Designing an antibody Fv against UPF0235 protein J2S73_003547

Our target is UPF0235 protein J2S73_003547, from Amorphus: MAARDGGGLAVRVRLTPKSGRDGVDGLKTLSDGSVVIAARVRAVPDKNAANRALEAVLAKHFALPKSAVGISSGHTARLKTVRLDGDPATLEAALADLPKL

Here is the starting Fv, its heavy chain (HC) and light chain (LC) each numbered sequentially: VH: DVQLQESGPSLVKPSQTLSLTCSVTGDSIRNGFWSWIRKFPGNRLEYMGFVTFRGYTYYNPSLKSRISITRDTSKNQYYLDLNSVTTEDTATYYCANTNRGYWGQGTLVTVSA VL: DIVLTQSPATLSVTPGNSVSLSCRASQSIRKYLHWYQQKSHESPRLLIKYASTLESGIPSRFSGSGSGTDFTLSINSVETEDFGMYFCQQVIKSPLTFGGGTKLEIK

Folding the sequences together gives this model.
């Protein structure tokens, strides 16, 4: 699920830390019907390390500078809200282009 | 060693549809935004729009319903259709993936009676 | 649409000297600006992403600076292969508009 937020998008992300790779897996429908970005990082579940790794993974995927990606809520949770600060048309297309899991 | 190559007619009559193909070699069109950009006489560049791997598009509002950008993932190609052209559509047309720095060589299309 | 104004339109320089090219945006684009080089009969080449990040394979004599509305591409010690057109592009909001270009030519 994504919503426009000022000059960019706010997206929901489910993070799996301590994984075998860093990356964006796709869109996942949760049991409550909500749709989130599923992402994984190698970083351990230490909140600062995993969060910084997630920001880097998302910046790479969406072709944004790292400063354009920030966690706005859920810093201590696996389900997070993340702001992507960039062109909404490009970001919405990139989100829609993710594989459904 | 990624190459983008435009192909299509160099001369189109007013009111016809301009149709171009971009062939991509050395990489798959799975990633990024596959764009069309044109350069008018006088060096003005215009971003026309893009298509994604799964077919999602953005079109410049200045081109409204005249533009269509499509792709064929099996041929690793994507396409521009610009309807109802006028002499003001005379330009060099580039296919590009600008986030990855890939540009074709450009093809001049002249719209003339 | 966001308008980018490049100046000067033409800049003449002797190889070995340094130059700066200006790009000004009609509204803030923060650091969301790319710079391209286009030599005669060639396609554009990406030089700088996001105002200041040098693209891989681009010589270190190229650098970018600025934020908001005022941006500069700098070339330290211009070489003969640097002559050609330079364009800026904003990438903050579609349509992703370009500047009118600066022609860098031999003095």
């Amino acid at each position: 699920m994504a919503a426009r937020d000022g000059g960019g998008l706010a997206v929901r992300v489910r993070l799996t830390p301590k994984s075998g790779r860093d990356g964006v897996d796709g869109l996942k429908t949760l049991s409550d019907g909500s749709v989130v970005i599923a992402a994984r990082v190698r970083a351990v579940p230490d909140k600062n390390a995993a969060n910084r790794a997630l920001e880097a993974v998302l910046a790479k995927h969406f072709a944004l500078p790292k400063s354009a990606v920030g966690i706005s809520s859920g810093h201590t949770a696996r389900l997070k809200t993340v702001r992507l600060d960039g062109d909404p048309a490009t970001l919405e297309a990139a989100l829609a282009d993710l594989p459904k899991l | 060693d990624v190459q983008l190559q435009e192909s299509g007619p160099s001369l189109v009559k007013p009111s016809q549809t301009l149709s171009l193909t971009c062939s991509v070699t050395g990489d798959s069109i799975r990633n990024g935004f596959w764009s069309w950009i044109r350069k008018f006489p006088g060096n003005r560049l215009e971003y026309m729009g893009f298509v994604t791997f799964r077919g999602y598009t953005y079109y410049n509002p200045s081109l409204k319903s005249r533009i269509s950008i499509t792709r064929d993932t099996s041929k690793n190609q994507y396409y521009l259709d610009l309807n109802s052209v006028t002499t003001e559509d005379t330009a060099t047309y580039y296919c590009a993936n600008t986030n990855r720095g890939y540009w074709g060589q450009g093809t001049l299309v002249t719209v003339s009676a | 649409d966001i308008v980018l104004t490049q100046s000067p339109a033409t800049l003449s320089v002797t190889p070995g000297n340094s130059v700066s090219l200006s790009c000004r945006a009609s509204q803030s684009i923060r650091k969301y600006l790319h710079w391209y080089q286009q030599k005669s009969h060639e396609s554009p080449r990406l030089l700088i992403k996001y105002a200041s990040t040098l693209e891989s394979g681009i010589p270190s004599r190229f650098s970018g600076s600025g934020s908001g509305t005022d941006f500069t591409l700098s070339i330290n010690s211009v070489e003969t292969e640097d002559f050609g057109m330079y364009f800026c592009q904003q990438v903050i909001k579609s349509p992703l508009t370009f500047g009118g270009g600066t022609k860098l030519e031999i003095k």

Every structure and binding effect we discuss is computed, and none has been tested by experiment.

We begin with LC L96->Y, in CDR-L3. Engineered into the starting design, our template, this swap is predicted to loosen binding greatly. The leucine rests against target D87, in a loop. Tyrosine hydrogen-bonds to target D87 and T90, but the binder shifts: LC S94 loses its side-chain bond to target D87, and HC F33 and Y58 leave target A93 and A89. The larger ring probably fits only at its neighbors' expense.

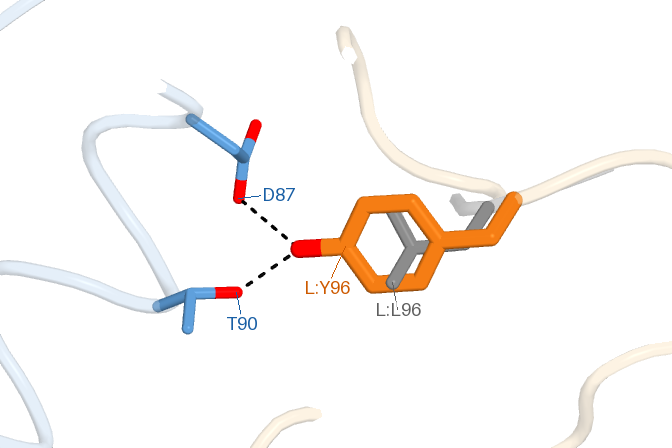
LC L96->Y beside target D87 and T90, with the old side chain gray, the new one orange and target residues blue. Only one of the repeated predictions is pictured each time, with dashes for its possible hydrogen bonds; the text counts only contacts that most of the models share.

Next, HC F33->D in CDR-H1 with HC Y56->H in CDR-H2 is predicted to be highly unfavorable for binding. The original rings lie along a target helix, HC F33 against T90, A93 and A94, and HC Y56 against A96 and D97. The variant cannot be placed reliably. Aspartate may suit that alanine-rich surface poorly, though we cannot separate the swaps.

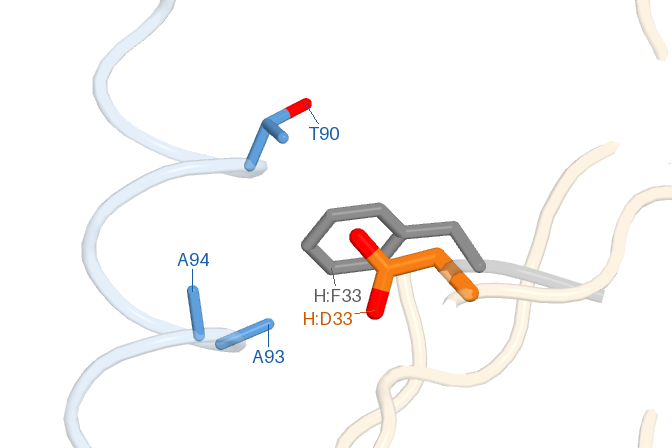
HC F33->D, overlaid on the template's pose, with target T90, A93 and A94.

What happens with HC F53->A, in CDR-H2? Predicted binding goes up, and this becomes the template. Phenylalanine and alanine each only graze target D97, so the contacts do not explain the gain.

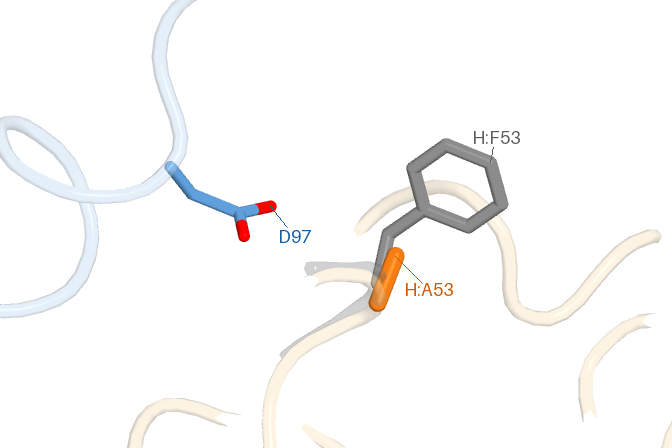
HC F53->A near target D97.

Engineered into that template, LC S94->R in CDR-L3 sharply weakens modeled binding. Serine hydrogen-bonds to target D87 through its backbone and its side chain, while arginine yields no dependable complex. A positive charge sounds attractive beside aspartate, but this spot seems to need serine's short reach.

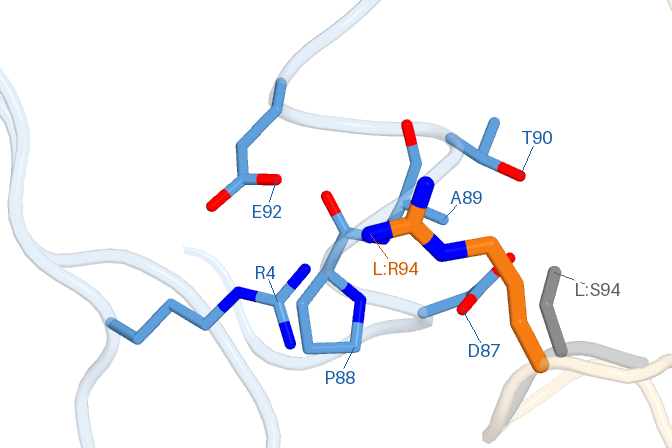
LC S94->R, overlaid on the template's pose, with target residues including D87, P88, A89 and T90.

HC R54->Y in CDR-H2, paired with LC Y50->V in CDR-L2, is computed to be very unfavorable. HC R54 lies against target D97 and hydrogen-bonds with it, while LC Y50 bonds to the backbone of target A63 and leans on P65. The variant's placement is uncertain. Either swap could be responsible, since each replaces a side chain that bonds to the target's backbone.

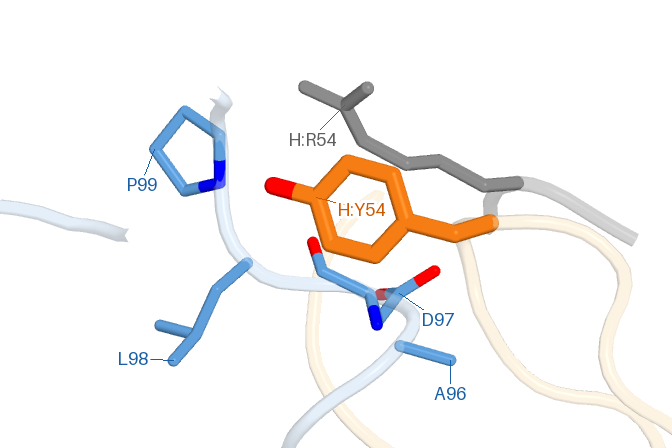
HC R54->Y, overlaid on the template's pose, with target A96 through P99.

With HC Y56->Q and, in CDR-L1, LC R30->S, predicted binding goes far down. Glutamine still touches target D97 but gives up A96, and serine cannot keep arginine's salt bridge to target D85. The binder moves, gaining a bond from LC H34 to target D87 but losing some HC packing on the helix.

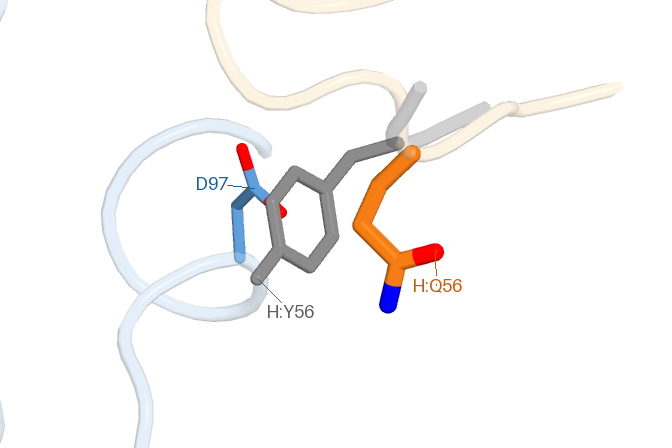
HC Y56->Q by target D97, with the earlier binder overlaid on the new pose.

Built into the template together, HC F33->I and HC Y56->L loosen predicted binding. Isoleucine keeps target T90 but loses A93 and A94, and leucine keeps target A96 but loses D97, although HC T52 now reaches target A93. Both replacements are hydrophobic, so how much helix they cover may matter as well.

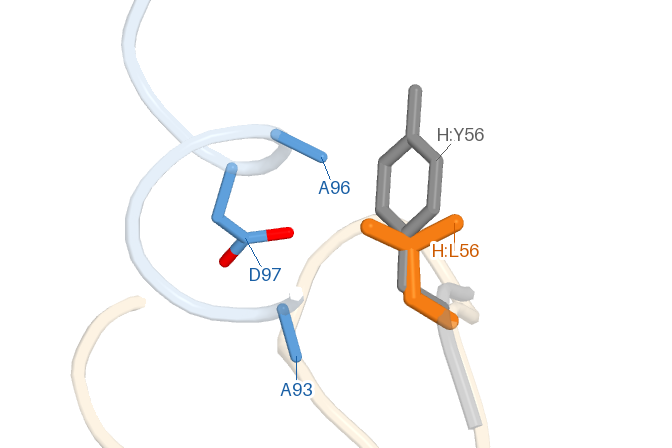
HC Y56->L with target A93, A96 and D97.

The next trial, HC T52->W in CDR-H2 with LC Y32->Q in CDR-L1, is strongly unfavorable in the prediction. Threonine hydrogen-bonds to target D97, and tyrosine covers target D85 and G86 while bonding to the D85 backbone. No trustworthy arrangement emerges for the variant. Tryptophan may crowd the helix, or glutamine may be a poor substitute for a flat ring.

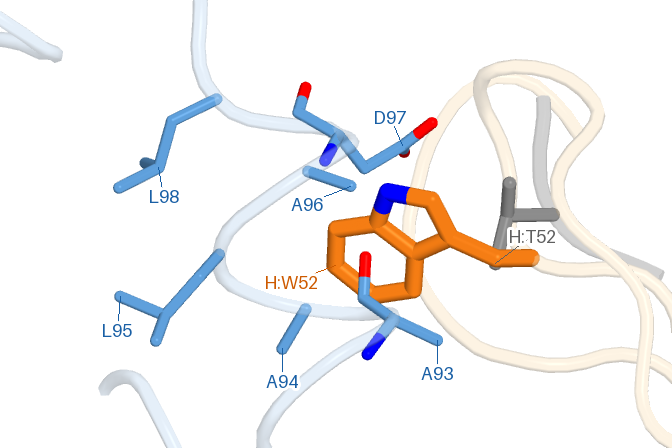
HC T52->W, overlaid on the template's pose, with target A93 through L98.

What about HC T52->E alone? Predicted binding falls steeply, again without a reliable complex. A small hydroxyl that bonds to target D97 gives way to a longer, negative side chain, which would probably repel it. Like tryptophan, glutamate may also be too large here.

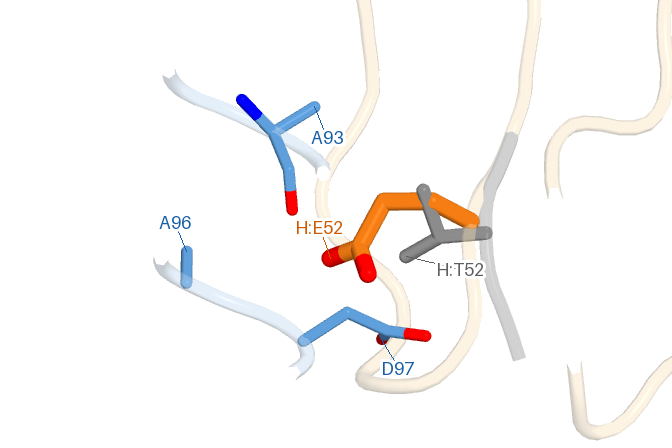
HC T52->E, overlaid on the template's pose, with target A93, A96 and D97.

Introduced together, HC R54->G and LC S94->N greatly loosen computed binding. Glycine lets go of target D97, and asparagine bonds to the backbone of target A89 instead of to D87. As the binder resettles, LC H34 and Y50 pick up target D87, but the LC R30 salt bridge breaks. The new bonds apparently cannot repay these losses.

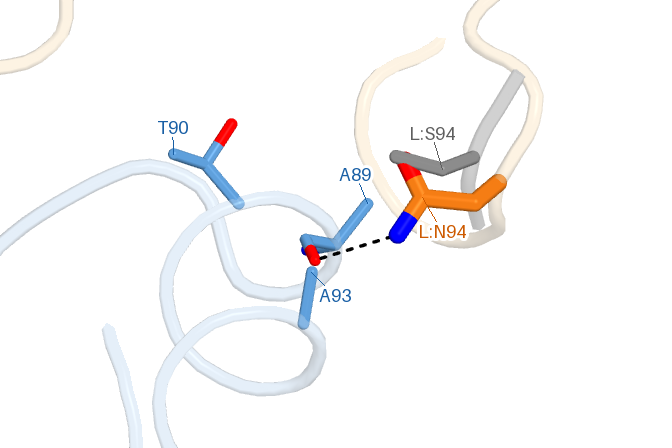
LC S94->N with target A89, T90 and A93, the earlier binder overlaid on the new pose.

LC S94->E by itself is predicted to be very unfavorable. In place of serine's bonds to target D87, we put one acid beside another, and the binder finds no convincing position. Repulsion is plausible, but positive arginine also fares badly, so serine's size and bonding geometry are the likelier common thread.

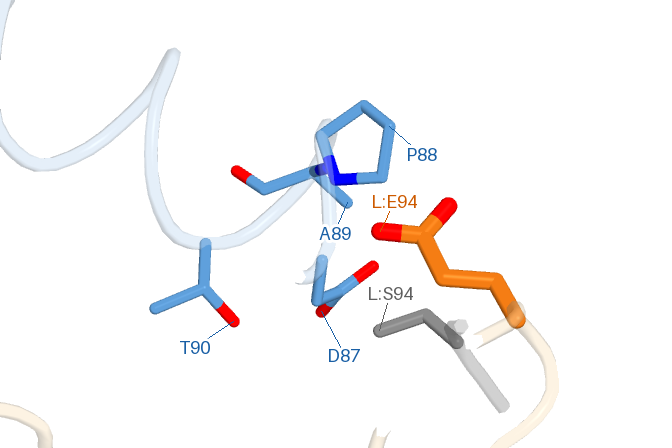
LC S94->E, overlaid on the template's pose, with target D87 through T90.

With LC I92->E, also in CDR-L3, expected binding goes down. The isoleucine's backbone bonds to that of target D87, whereas glutamate merely brushes G86 and D87. LC L96 also loses target D87, and HC F50 loses target T90. A side chain can thus disturb a backbone bond, perhaps here through charge repulsion.

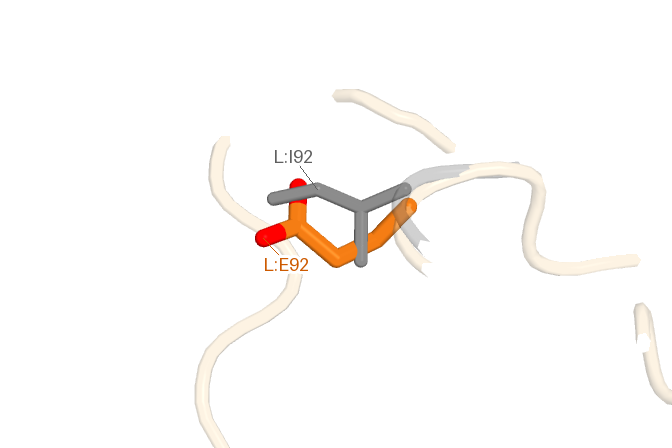
A close-up of LC I92->E, with no target residue near enough to draw.

Engineered into the template, HC Y58->W in CDR-H2 and LC Y32->F tighten predicted binding, and we carry both forward. Tryptophan sits on target A89, as tyrosine does. Phenylalanine still covers target D85 and G86, without the hydroxyl's bond to the D85 backbone, and HC F50 slips off target T90. A broader ring or an easier-to-bury one might help, but the contacts show no obvious gain, and neither swap can claim the credit alone.

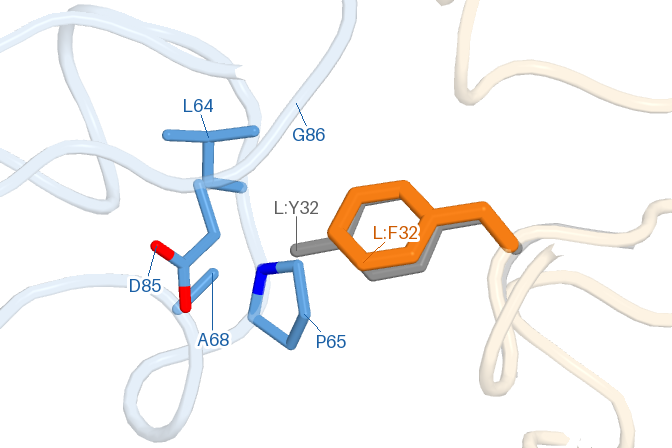
LC Y32->F among target L64, P65, A68, D85 and G86.

HC Y56->V with LC R30->K is roughly neutral for modeled binding, so the template stays. HC Y56 by now rests on target A93 and A96, and valine reaches both. Lysine keeps the salt bridge to target D85, though without arginine's packing. Each seems to preserve its position's main job.

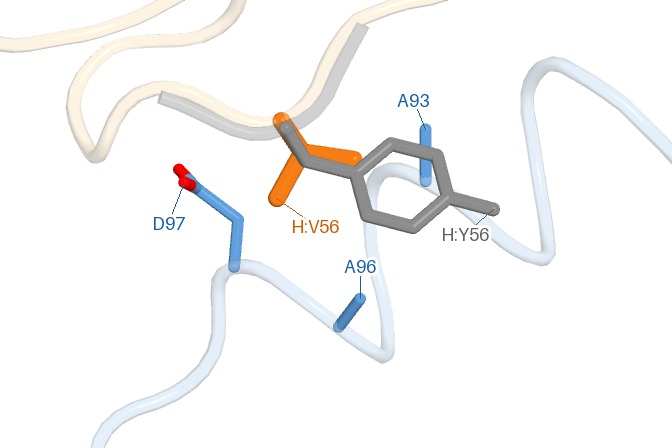
HC Y56->V with target A93, A96 and D97.

What happens with LC F32->H plus LC V91->H in CDR-L3? Predicted binding drops a long way. LC H32 adds hydrogen bonds to target D85 but loses G86, and LC H91, like valine, hardly meets the target. Meanwhile LC I92 loses its backbone bond to target D87, and HC W58 leaves target A89. These disruptions seem to outweigh the added bonds.

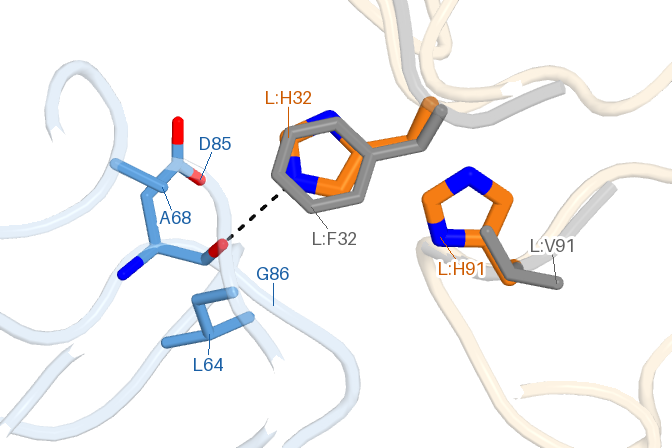
LC F32->H and LC V91->H with target L64, A68, D85 and G86.

Placed in the template, LC Y50->V and LC V91->Y are expected to weaken binding severely. Valine retains target P65 but has no hydroxyl for the A63 backbone, and LC Y91 only skims the surface. LC F32 gains target L64 and P65, yet HC W58 and LC L96 lose target A89 and D87. Extra bulk at LC 91 may unsettle its neighbors, although it is never tested alone.

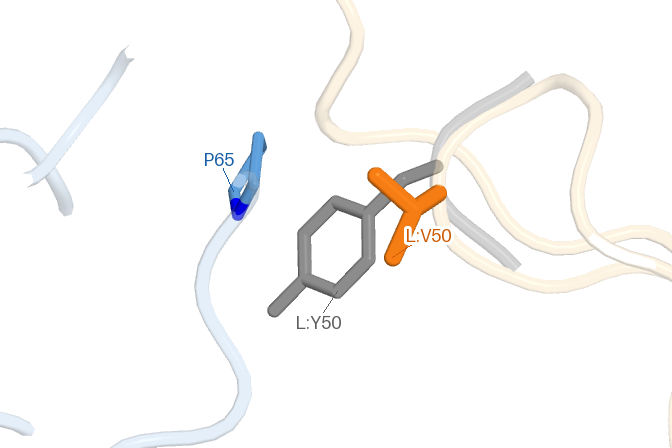
LC Y50->V by target P65, with the earlier binder overlaid on the new pose.

LC Y50->K with LC I92->T is computed to be highly unfavorable. Lysine trades tyrosine's hold on target A63 and P65 for a salt bridge to D85, and threonine loses the backbone bond to target D87. The binder shifts, costing HC F33, T52 and Y56 packing along the helix, probably more than the salt bridge is worth.

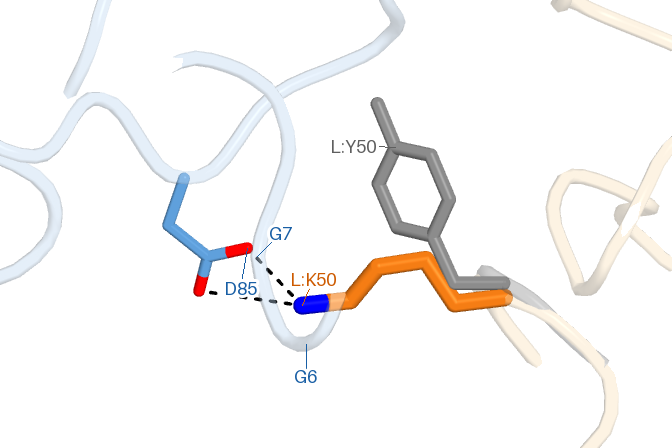
LC Y50->K with target G6, G7 and D85, the earlier binder overlaid on the new pose.

Our best design therefore carries HC F53->A, HC Y58->W and LC Y32->F, and is predicted to bind far better than the start, with a confidently modeled interface: VH: DVQLQESGPSLVKPSQTLSLTCSVTGDSIRNGFWSWIRKFPGNRLEYMGFVTARGYTWYNPSLKSRISITRDTSKNQYYLDLNSVTTEDTATYYCANTNRGYWGQGTLVTVSA VL: DIVLTQSPATLSVTPGNSVSLSCRASQSIRKFLHWYQQKSHESPRLLIKYASTLESGIPSRFSGSGSGTDFTLSINSVETEDFGMYFCQQVIKSPLTFGGGTKLEIK

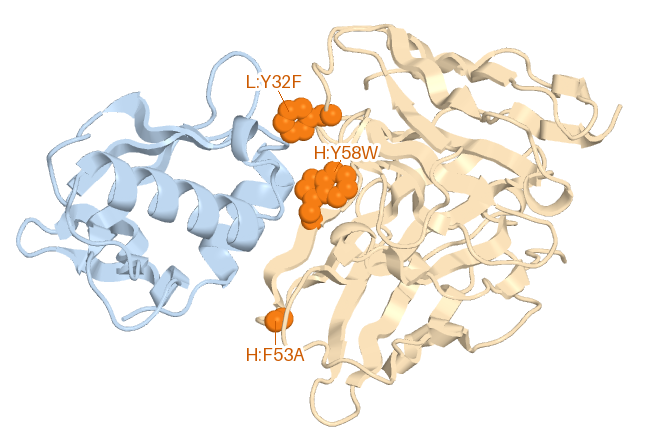
The final complex, with the target pale blue, the binder pale orange and the changed side chains as orange spheres.

So what does this target want? Along its helix, the predictions favor nonpolar cover: phenylalanine at HC 33 over T90, A93 and A94, with HC F50 alongside, and tryptophan at HC 58 over A89. HC 56 accepts tyrosine or, in the pairing tried, valine. Around target D97, they favor HC T52 and R54 as hydrogen-bonding partners, with a small alanine between them.

At the target's acidic loop, they favor a positive side chain at LC 30 for D85, phenylalanine at LC 32 over D85 and G86, and LC I92, S94 and L96 around D87. Tyrosine at LC 50 holds target A63 and P65. The predictions argue against acidic side chains facing these aspartates, against added bulk at HC 52 or LC 91, 94 and 96, and against new polar contacts that pull the binder off the helix.